Nanobody mutations against UPF0235 protein A2W26_06695

Target, bacterial UPF0235 protein A2W26_06695: MCVGVRVSPSSSRVEVRGPYGERLKVALSAPPEDNRANHQLEEVLAEWLDVGREQVGVQAGHASRDKVVAFTGIDQAELRTRLERLLRERQERTGAR

Starting nanobody, numbered sequentially rather than by an antibody scheme: QVQLVESGGGSVQAGGSLRLSCAASGSTSSIDMMGWYRQAPGKQRELVAAIYTRYPPNYADFVKGRFTISRDNAKNTVYLQMNSLKPEDTAVYYCKAGELFGVSDDPNYSYWGQGTQVTVSS

Predicted complex (target, then binder):
């Protein structure tokens, strides 16, 4: 399954920021240059979505803020459920409590 | 199956305003997101603004407060109010509707309108 991602590089926080069109918006601390932002993205997505590092890879957009991330070895419906949970938890932290 | 029909495009002078409309019809119960995208000649299609069932709307950085997206759920219609238009806003504007995280799988989890031309003269 592939997920569209919009990256905000060089952020003071590493976090999911919500949707951006059909994409998941993610803040990363790594600079926009180099493969380091791509490796950080793979690492944090694996952690947040409870998959192995080998199950996550940037497939397209290596030099772009707009990336495509491939996920392997996980059911598509389960991955969508985990993505929705990630966004819901973000919304609870930023919404009225 | 969903059909999207855009309207409200046209020509205006720089500093002017336009209001785009996108009416959705058909089986709309599964739509989580509606948005406006634009494509200028020789450029890739880019997000302008998106509105969601369960999240705050968002805007591309170039919008800088000039545009407002809104939705009339009773009419299944999304609007883009475009103020302080600049020549660089000249593009074909497309409406999109679909599911969040509709990745590059083969089903059309998203639907596109045919586009409406916006032209801003200096």
């Amino acid at each position: 399954m592939c997920v569209g991602v919009r990256v905000s590089p060089s952020s003071s926080r590493v976090e999911v920021r919500g949707p951006y069109g059909e994409r998941l918006k993610v803040a990363l601390s790594a600079p926009p240059e180099d493969n380091r932002a791509n490796h950080q993205l793979e690492e944090v997505l694996a952690e947040w979505l409870d998959v192995g590092r080998e199950q996550v890879g940037v497939q397209a957009g290596h030099a772009s803020r707009d990336k495509v991330v491939a996920f392997t070895g996980i059911d598509q419906a389960e991955l969508r459920t985990r993505l929705e949970r990630l966004l819901r938890e973000r919304q609870e932290r930023t919404g009225a409590r | 199956q969903v059909q999207l029909v855009e309207s409200g495009g046209g020509s205006v002078q720089a500093g002017g305003s336009l209001r785009l409309s996108c009416a959705a019809s058909g089986s709309t119960s599964s739509i989580d997101m509606m948005g406006w995208y634009r494509q200028a000649p020789g450029k890739q299609r880019e997000l302008v603004a998106a509105i969601y069932t369960r999240y705050p709307p968002n805007y591309a950085d170039f919008v800088k407060g000039r545009f407002t997206i809104s939705r009339d759920n009773a009419k299944n219609t999304v609007y883009l109010q475009m103020n302080s238009l600049k020549p660089e806003d000249t593009a074909v504007y497309y409406c999109k509707a679909g599911e969040l995280f509709g990745v590059s799988d083969d089903p059309n989890y998203s639907y596109w309108g045919q586009g409406t031309q916006v032209t801003v003269s200096s």

All structures and binding changes here were predicted by computation, and none was measured.

1. The binder's aspartate 32 was mutated to glutamate, phenylalanine 101 to isoleucine and valine 103 to leucine. The predicted outcome for target engagement was an improvement. In CDR3, Ile101 kept target Leu24 and Leu87 but lost Arg23 and Leu83, and the backbone hydrogen bond with target Glu22 passed to binder Gly102. The longer Leu103 left target Cys2 for Gln76 and Arg80 on the helix, while binder Glu32 made no lasting contact. The helix packing may have helped, though no mutation was tested alone. This became the working design.

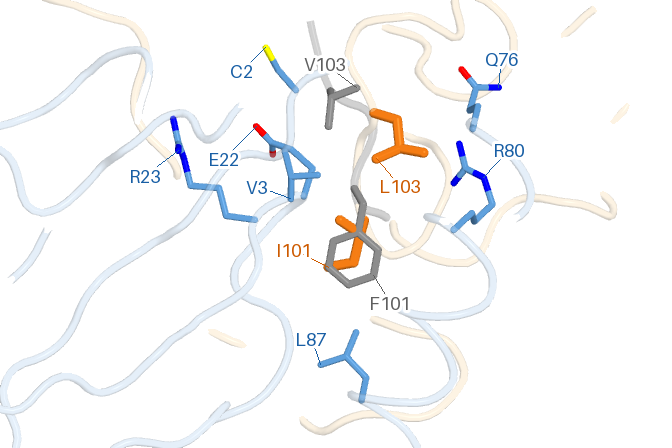
Phenylalanine 101 to isoleucine and valine 103 to leucine, with old side chains gray, new ones orange and target residues, including Cys2, Arg80 and Leu87, blue. Only one of the repeated predictions is pictured each time, with dashes for its possible hydrogen bonds; a bond that most other predictions lack is treated as absent in the text.

2. Here asparagine 58 to serine and isoleucine 101 to phenylalanine raised predicted binding. In CDR2, Ser58 kept the packing against target Tyr20 and added a hydrogen bond to the Pro19 backbone. The restored Phe101 lay against target Leu83 and Leu87, a nonpolar surface that plausibly suited its ring. Both mutations were carried forward.

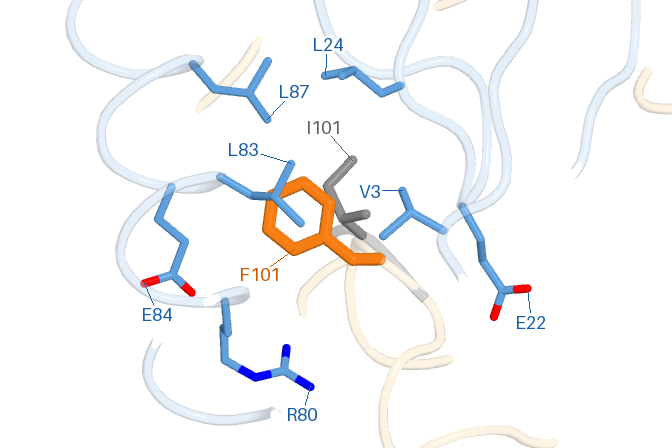
Isoleucine 101 to phenylalanine, with target Leu24, Leu83 and Leu87.

3. The tyrosine 59 to glutamate and leucine 100 to glutamate mutations compromised predicted affinity. Position 59 only grazed target Tyr20 before and after. Glu100 settled against target Pro19, which leucine had merely brushed, but binder Met33 and Tyr52 lost their packing against target Glu22 and Gly21, respectively. Placing a carboxylate beside a nonpolar proline may have cost more than a new salt bridge from binder Arg54 to target Glu84 returned. The mutant was dropped.

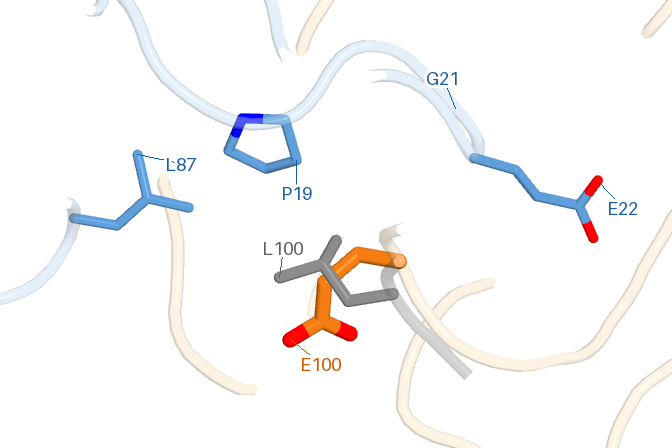
Leucine 100 to glutamate, with target Pro19, Gly21, Glu22 and Leu87.

4. In the mutant with arginine 54 to serine, phenylalanine 101 to lysine, glycine 102 to proline and serine 104 to alanine, the modelled interaction was weakened. Lys101 traded nonpolar packing for a salt bridge with target Glu84, close to the like charge of Arg80. Ser54 lost a backbone hydrogen bond to target Gln91. Pro102 and Ala104 gained backbone pairing with target Gly4 and Cys2, apparently too little to compensate. The working design stood.

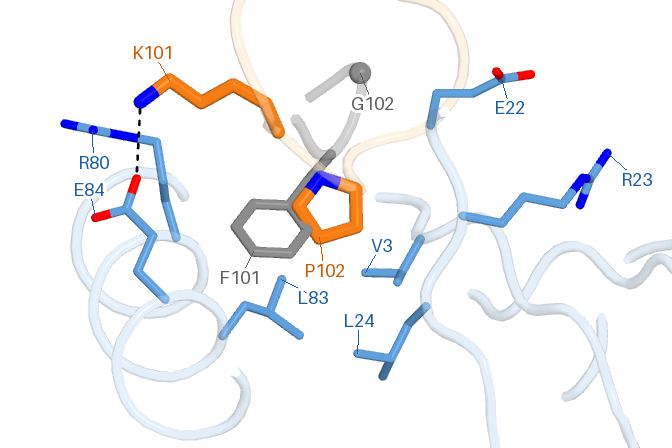
Phenylalanine 101 to lysine and glycine 102 to proline, with target Arg80, Leu83 and Glu84.

5. Given methionine 33 to phenylalanine, arginine 54 to lysine, glutamate 99 to methionine and glycine 102 to isoleucine, predicted binding rose. Ile102 rested against target Gln76 and Arg80, where glycine had offered no side chain. Binder Phe101 gained contact with target Pro19 and a backbone hydrogen bond with Gly4, while Phe33 in CDR1 covered target Gly21 and Glu22 as methionine had. A better seated CDR3 may have outweighed losing position 99's salt bridge to target Arg80 and position 54's hydrogen bond to Gln91. All four mutations entered the working design.

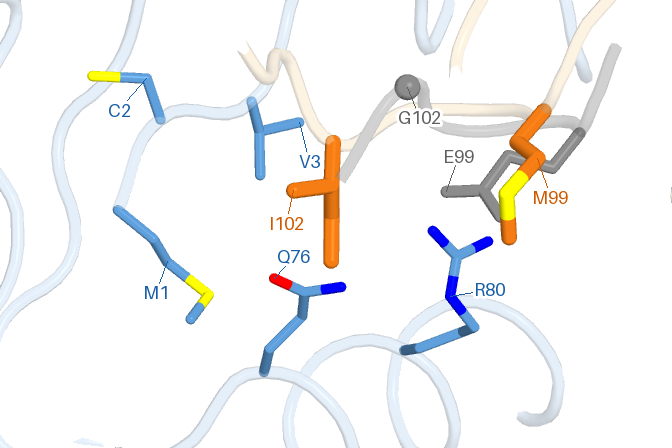
Glycine 102 to isoleucine and glutamate 99 to methionine, with target Gln76 and Arg80.

6. With phenylalanine 101 to arginine and isoleucine 102 to glutamate, the mutant was predicted to bind far less strongly than the working design. Phe101 had contacted target Pro19, Arg23, Leu24, Leu83 and Leu87, whereas Arg101 lay against the similarly charged target Arg80. Glu102 formed a salt bridge with that arginine, but binder Leu103 lost its backbone pairing with target Cys2. Vacating the largely nonpolar patch was a likely cost. Neither mutation was kept.

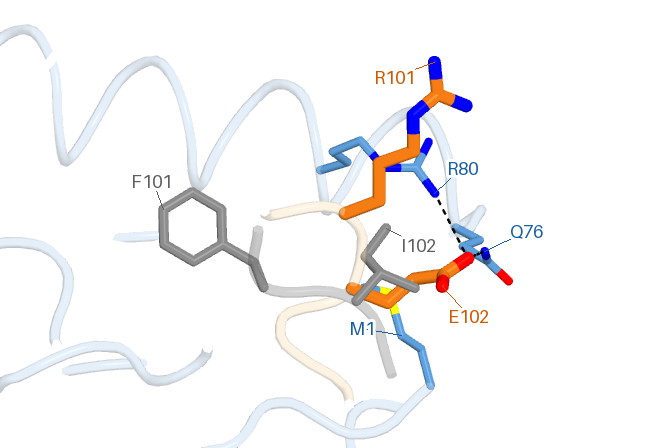
Phenylalanine 101 to arginine and isoleucine 102 to glutamate, with target Met1, Gln76 and Arg80 and the old binder overlaid on the new pose.

7. For lysine 54 to arginine, lysine 96 to asparagine, leucine 100 to valine and leucine 103 to tyrosine, the predicted outcome was a loss of engagement. The short, neutral Asn96 could not maintain the salt bridge to target Glu22. Tyr103 stayed on the target strand but lost Gly4, as did the backbone of binder Phe101. Val100 kept its backbone bond to target Arg80, and position 54 remained peripheral. The working design was unchanged.

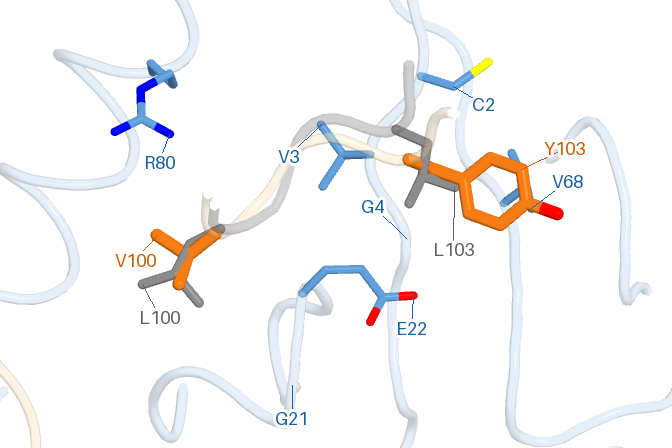
Leucine 103 to tyrosine and leucine 100 to valine, with target Cys2, Gly4, Glu22 and Val68.

8. Tyrosine 52 to asparagine and phenylalanine 101 to alanine sharply lowered computed binding. Tyr52 had hydrogen-bonded to the target backbone from Pro19 to Gly21, which Asn52 scarcely reached. Ala101 retained a backbone bond with target Glu22 but none of the ring's packing. Both replacements were probably too short, and neither was retained.

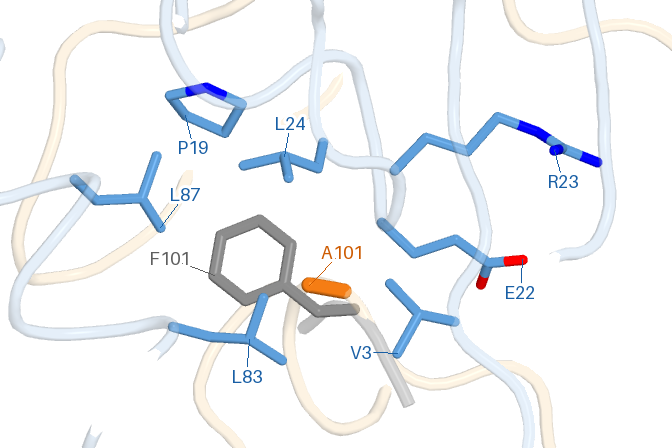
Phenylalanine 101 to alanine, with target Pro19, Leu24, Leu83 and Leu87.

9. The serine 58 to aspartate and phenylalanine 101 to glutamine mutations severely compromised predicted affinity. Polar Gln101 left the nonpolar patch and only skimmed target Cys2 and Arg80. Asp58 loosened from target Tyr20, and binder Tyr37 and Tyr52 lost hydrogen bonds to the target, suggesting disruption beyond the mutated sites. The mutant was set aside.

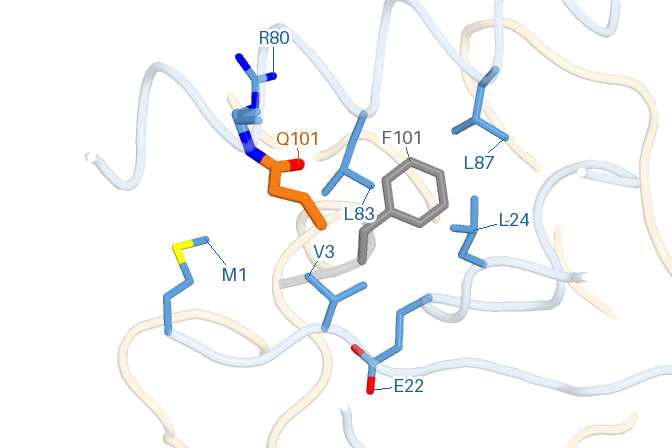
Phenylalanine 101 to glutamine, with target Leu24, Arg80, Leu83 and Leu87.

10. In the mutant with serine 58 to tyrosine, tyrosine 59 to phenylalanine and lysine 96 to threonine, the predicted interaction was weakened. Tyr58 still met target Tyr20, while Phe59 lost a marginal contact there. Thr96 gave up the salt bridge to target Glu22, and binder Tyr52 lost its bonds to target Pro19 and Tyr20. Either polar loss could have contributed. The working design stood.

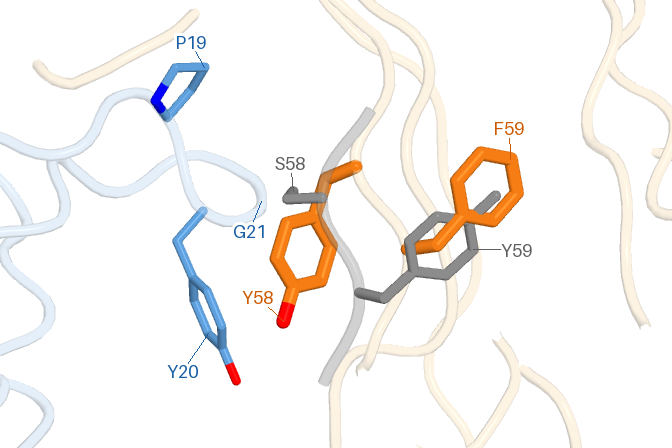
Serine 58 to tyrosine and tyrosine 59 to phenylalanine, with target Pro19, Tyr20 and Gly21.

11. Given serine 58 to valine, tyrosine 59 to isoleucine and phenylalanine 101 to histidine, modelled binding dropped steeply. The binder shifted, with His101 hydrogen-bonding to target Arg80 and binder Leu103 moving against the helix. Val58 kept target Tyr20, and Ile59 made no lasting contact. Histidine's smaller, more polar ring seemed a poor substitute on the nonpolar patch. Nothing was carried forward.

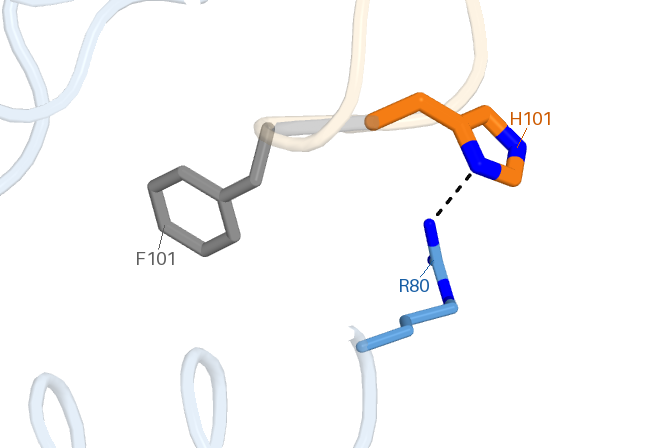
Phenylalanine 101 to histidine, with target Arg80 and the old binder overlaid on the new pose.

12. With tyrosine 52 to tryptophan, serine 58 to threonine and phenylalanine 101 to glycine, the mutant was expected to bind far less strongly than the working design. It could not be placed reliably on the target, so no new contacts explained the result. Chemically, it lacked both the Tyr52 hydroxyl and the Phe101 ring. It was discarded.

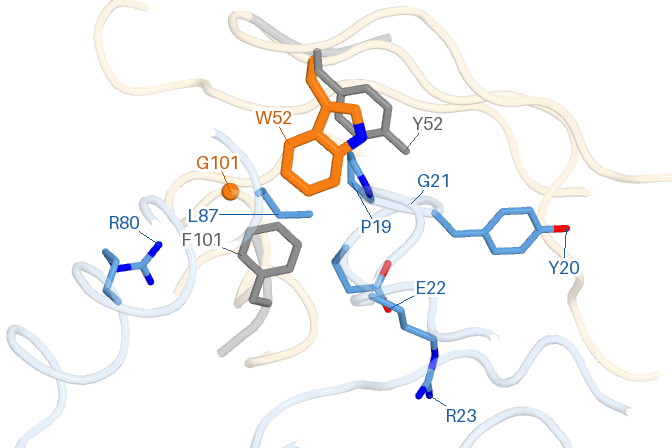
Phenylalanine 101 to glycine and tyrosine 52 to tryptophan, overlaid on the earlier design's pose, with target Pro19, Tyr20, Gly21 and Leu87.

13. For phenylalanine 101 to tyrosine and leucine 103 to phenylalanine, the computed outcome was a loss of engagement. Tyr101 kept target Leu83 and Leu87 but lost Pro19, Arg23, Leu24 and its backbone bonds. Phe103 held target Cys2 and Val3 but lost Gly4 and Val68. The larger side chains may have seated less fully. The working design was retained.

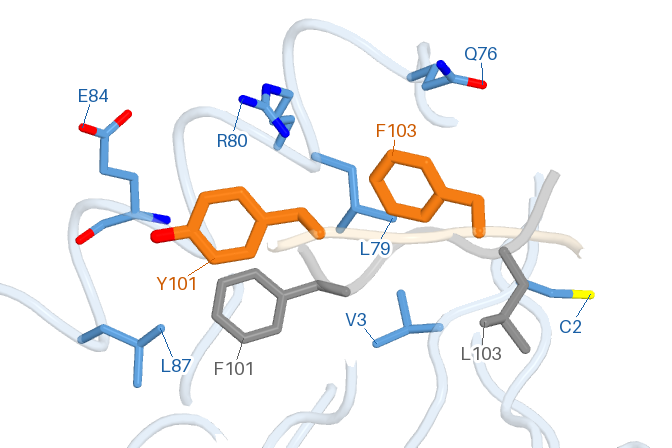
Phenylalanine 101 to tyrosine and leucine 103 to phenylalanine, with target Cys2, Val3 and Leu87.

14. Here phenylalanine 33 to valine, tyrosine 52 to asparagine and phenylalanine 101 to arginine greatly lowered predicted binding. Val33 kept target Glu22 but lost Gly21, Asn52 lost the hydrogen bonds to the target backbone, and Arg101 only brushed target Arg80. With contacts lost from every CDR, no single mutation could be blamed. None was kept.

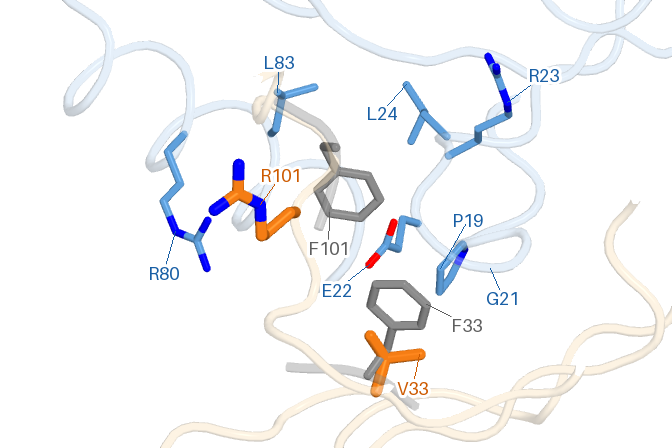
Phenylalanine 101 to arginine and phenylalanine 33 to valine, with target Gly21, Glu22 and Arg80.

15. Lysine 96 to proline, methionine 99 to leucine, leucine 100 to arginine and phenylalanine 101 to lysine together compromised predicted affinity. Pro96 and Leu99 made no stable contact, and Lys101 left the nonpolar patch. In a shifted pose, binder Arg100 took over the salt bridge to target Glu22 and binder Leu103 reached target Leu24, perhaps cushioning the loss. The mutant was dropped.

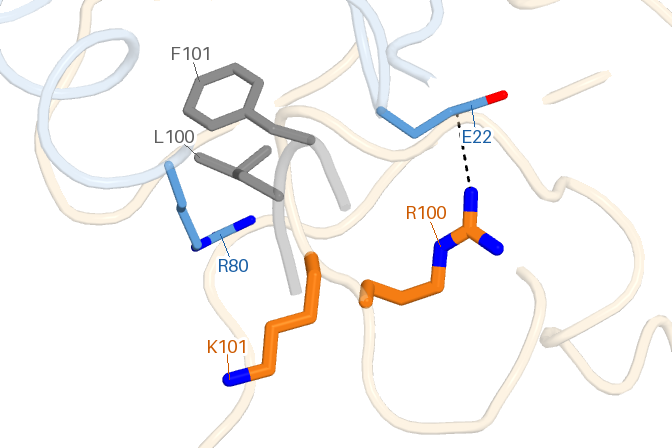
Phenylalanine 101 to lysine and leucine 100 to arginine, with target Glu22 and Arg80 and the old binder overlaid on the new pose.

16. In the mutant with tyrosine 55 to alanine, lysine 96 to tyrosine and leucine 103 to serine, the modelled interaction was weakened. Ala55 kept target Pro19 but lost Leu87, and Tyr96 forfeited the salt bridge to target Glu22. Small, polar Ser103 left the target strand, and binder Phe101 lost target Gly4, Pro19 and Arg23, suggesting that Leu103 had helped position it. The working design stood.

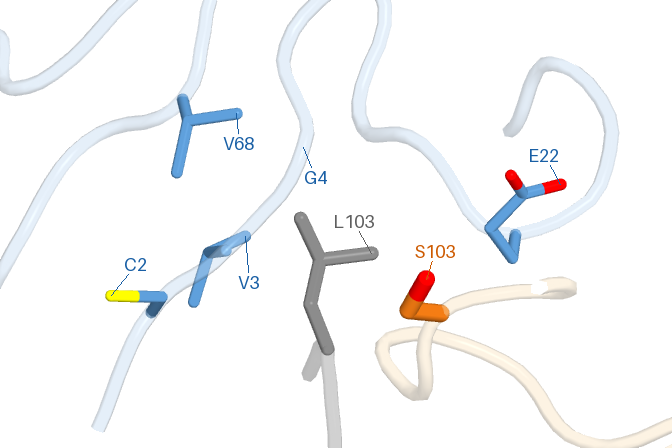
Leucine 103 to serine, with target Cys2, Val3, Gly4 and Val68.

The best design overall was mutant 5, predicted to bind far better than the start, with a confidently modelled interface. It carried the new residues Glu32, Phe33, Lys54, Ser58, Met99, Ile102 and Leu103.

Final sequence: QVQLVESGGGSVQAGGSLRLSCAASGSTSSIEFMGWYRQAPGKQRELVAAIYTKYPPSYADFVKGRFTISRDNAKNTVYLQMNSLKPEDTAVYYCKAGMLFILSDDPNYSYWGQGTQVTVSS

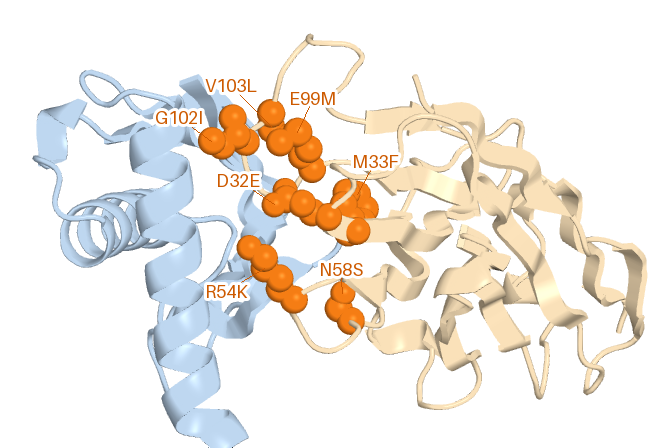
The whole final complex, with the target pale blue, the binder pale orange and side chains that differ from the start as orange spheres.

The predictions favored a hydrophobic stretch in CDR3, though mutations always came in groups and each position's role was inferred. Phenylalanine suited binder position 101, against target Pro19, Leu24, Leu83 and Leu87. Isoleucine suited 102, against target Gln76 and Arg80, and leucine suited 103, against target Cys2 to Gly4 and Val68. Backbone hydrogen bonds tied this stretch to target Cys2, Gly4 and Glu22.

Around target Pro19 to Glu22, the favored binder offered Tyr52 to bond with the backbone, Lys96 and framework Tyr37 to hold the glutamate, and Phe33, Leu47, Tyr55 and Ser58 for packing. The predictions argued against charged, polar or tiny residues at 101, aromatics or serine at 103, and replacing Tyr52 or Lys96. New salt bridges did not rescue any mutant that gave up the nonpolar packing at 101.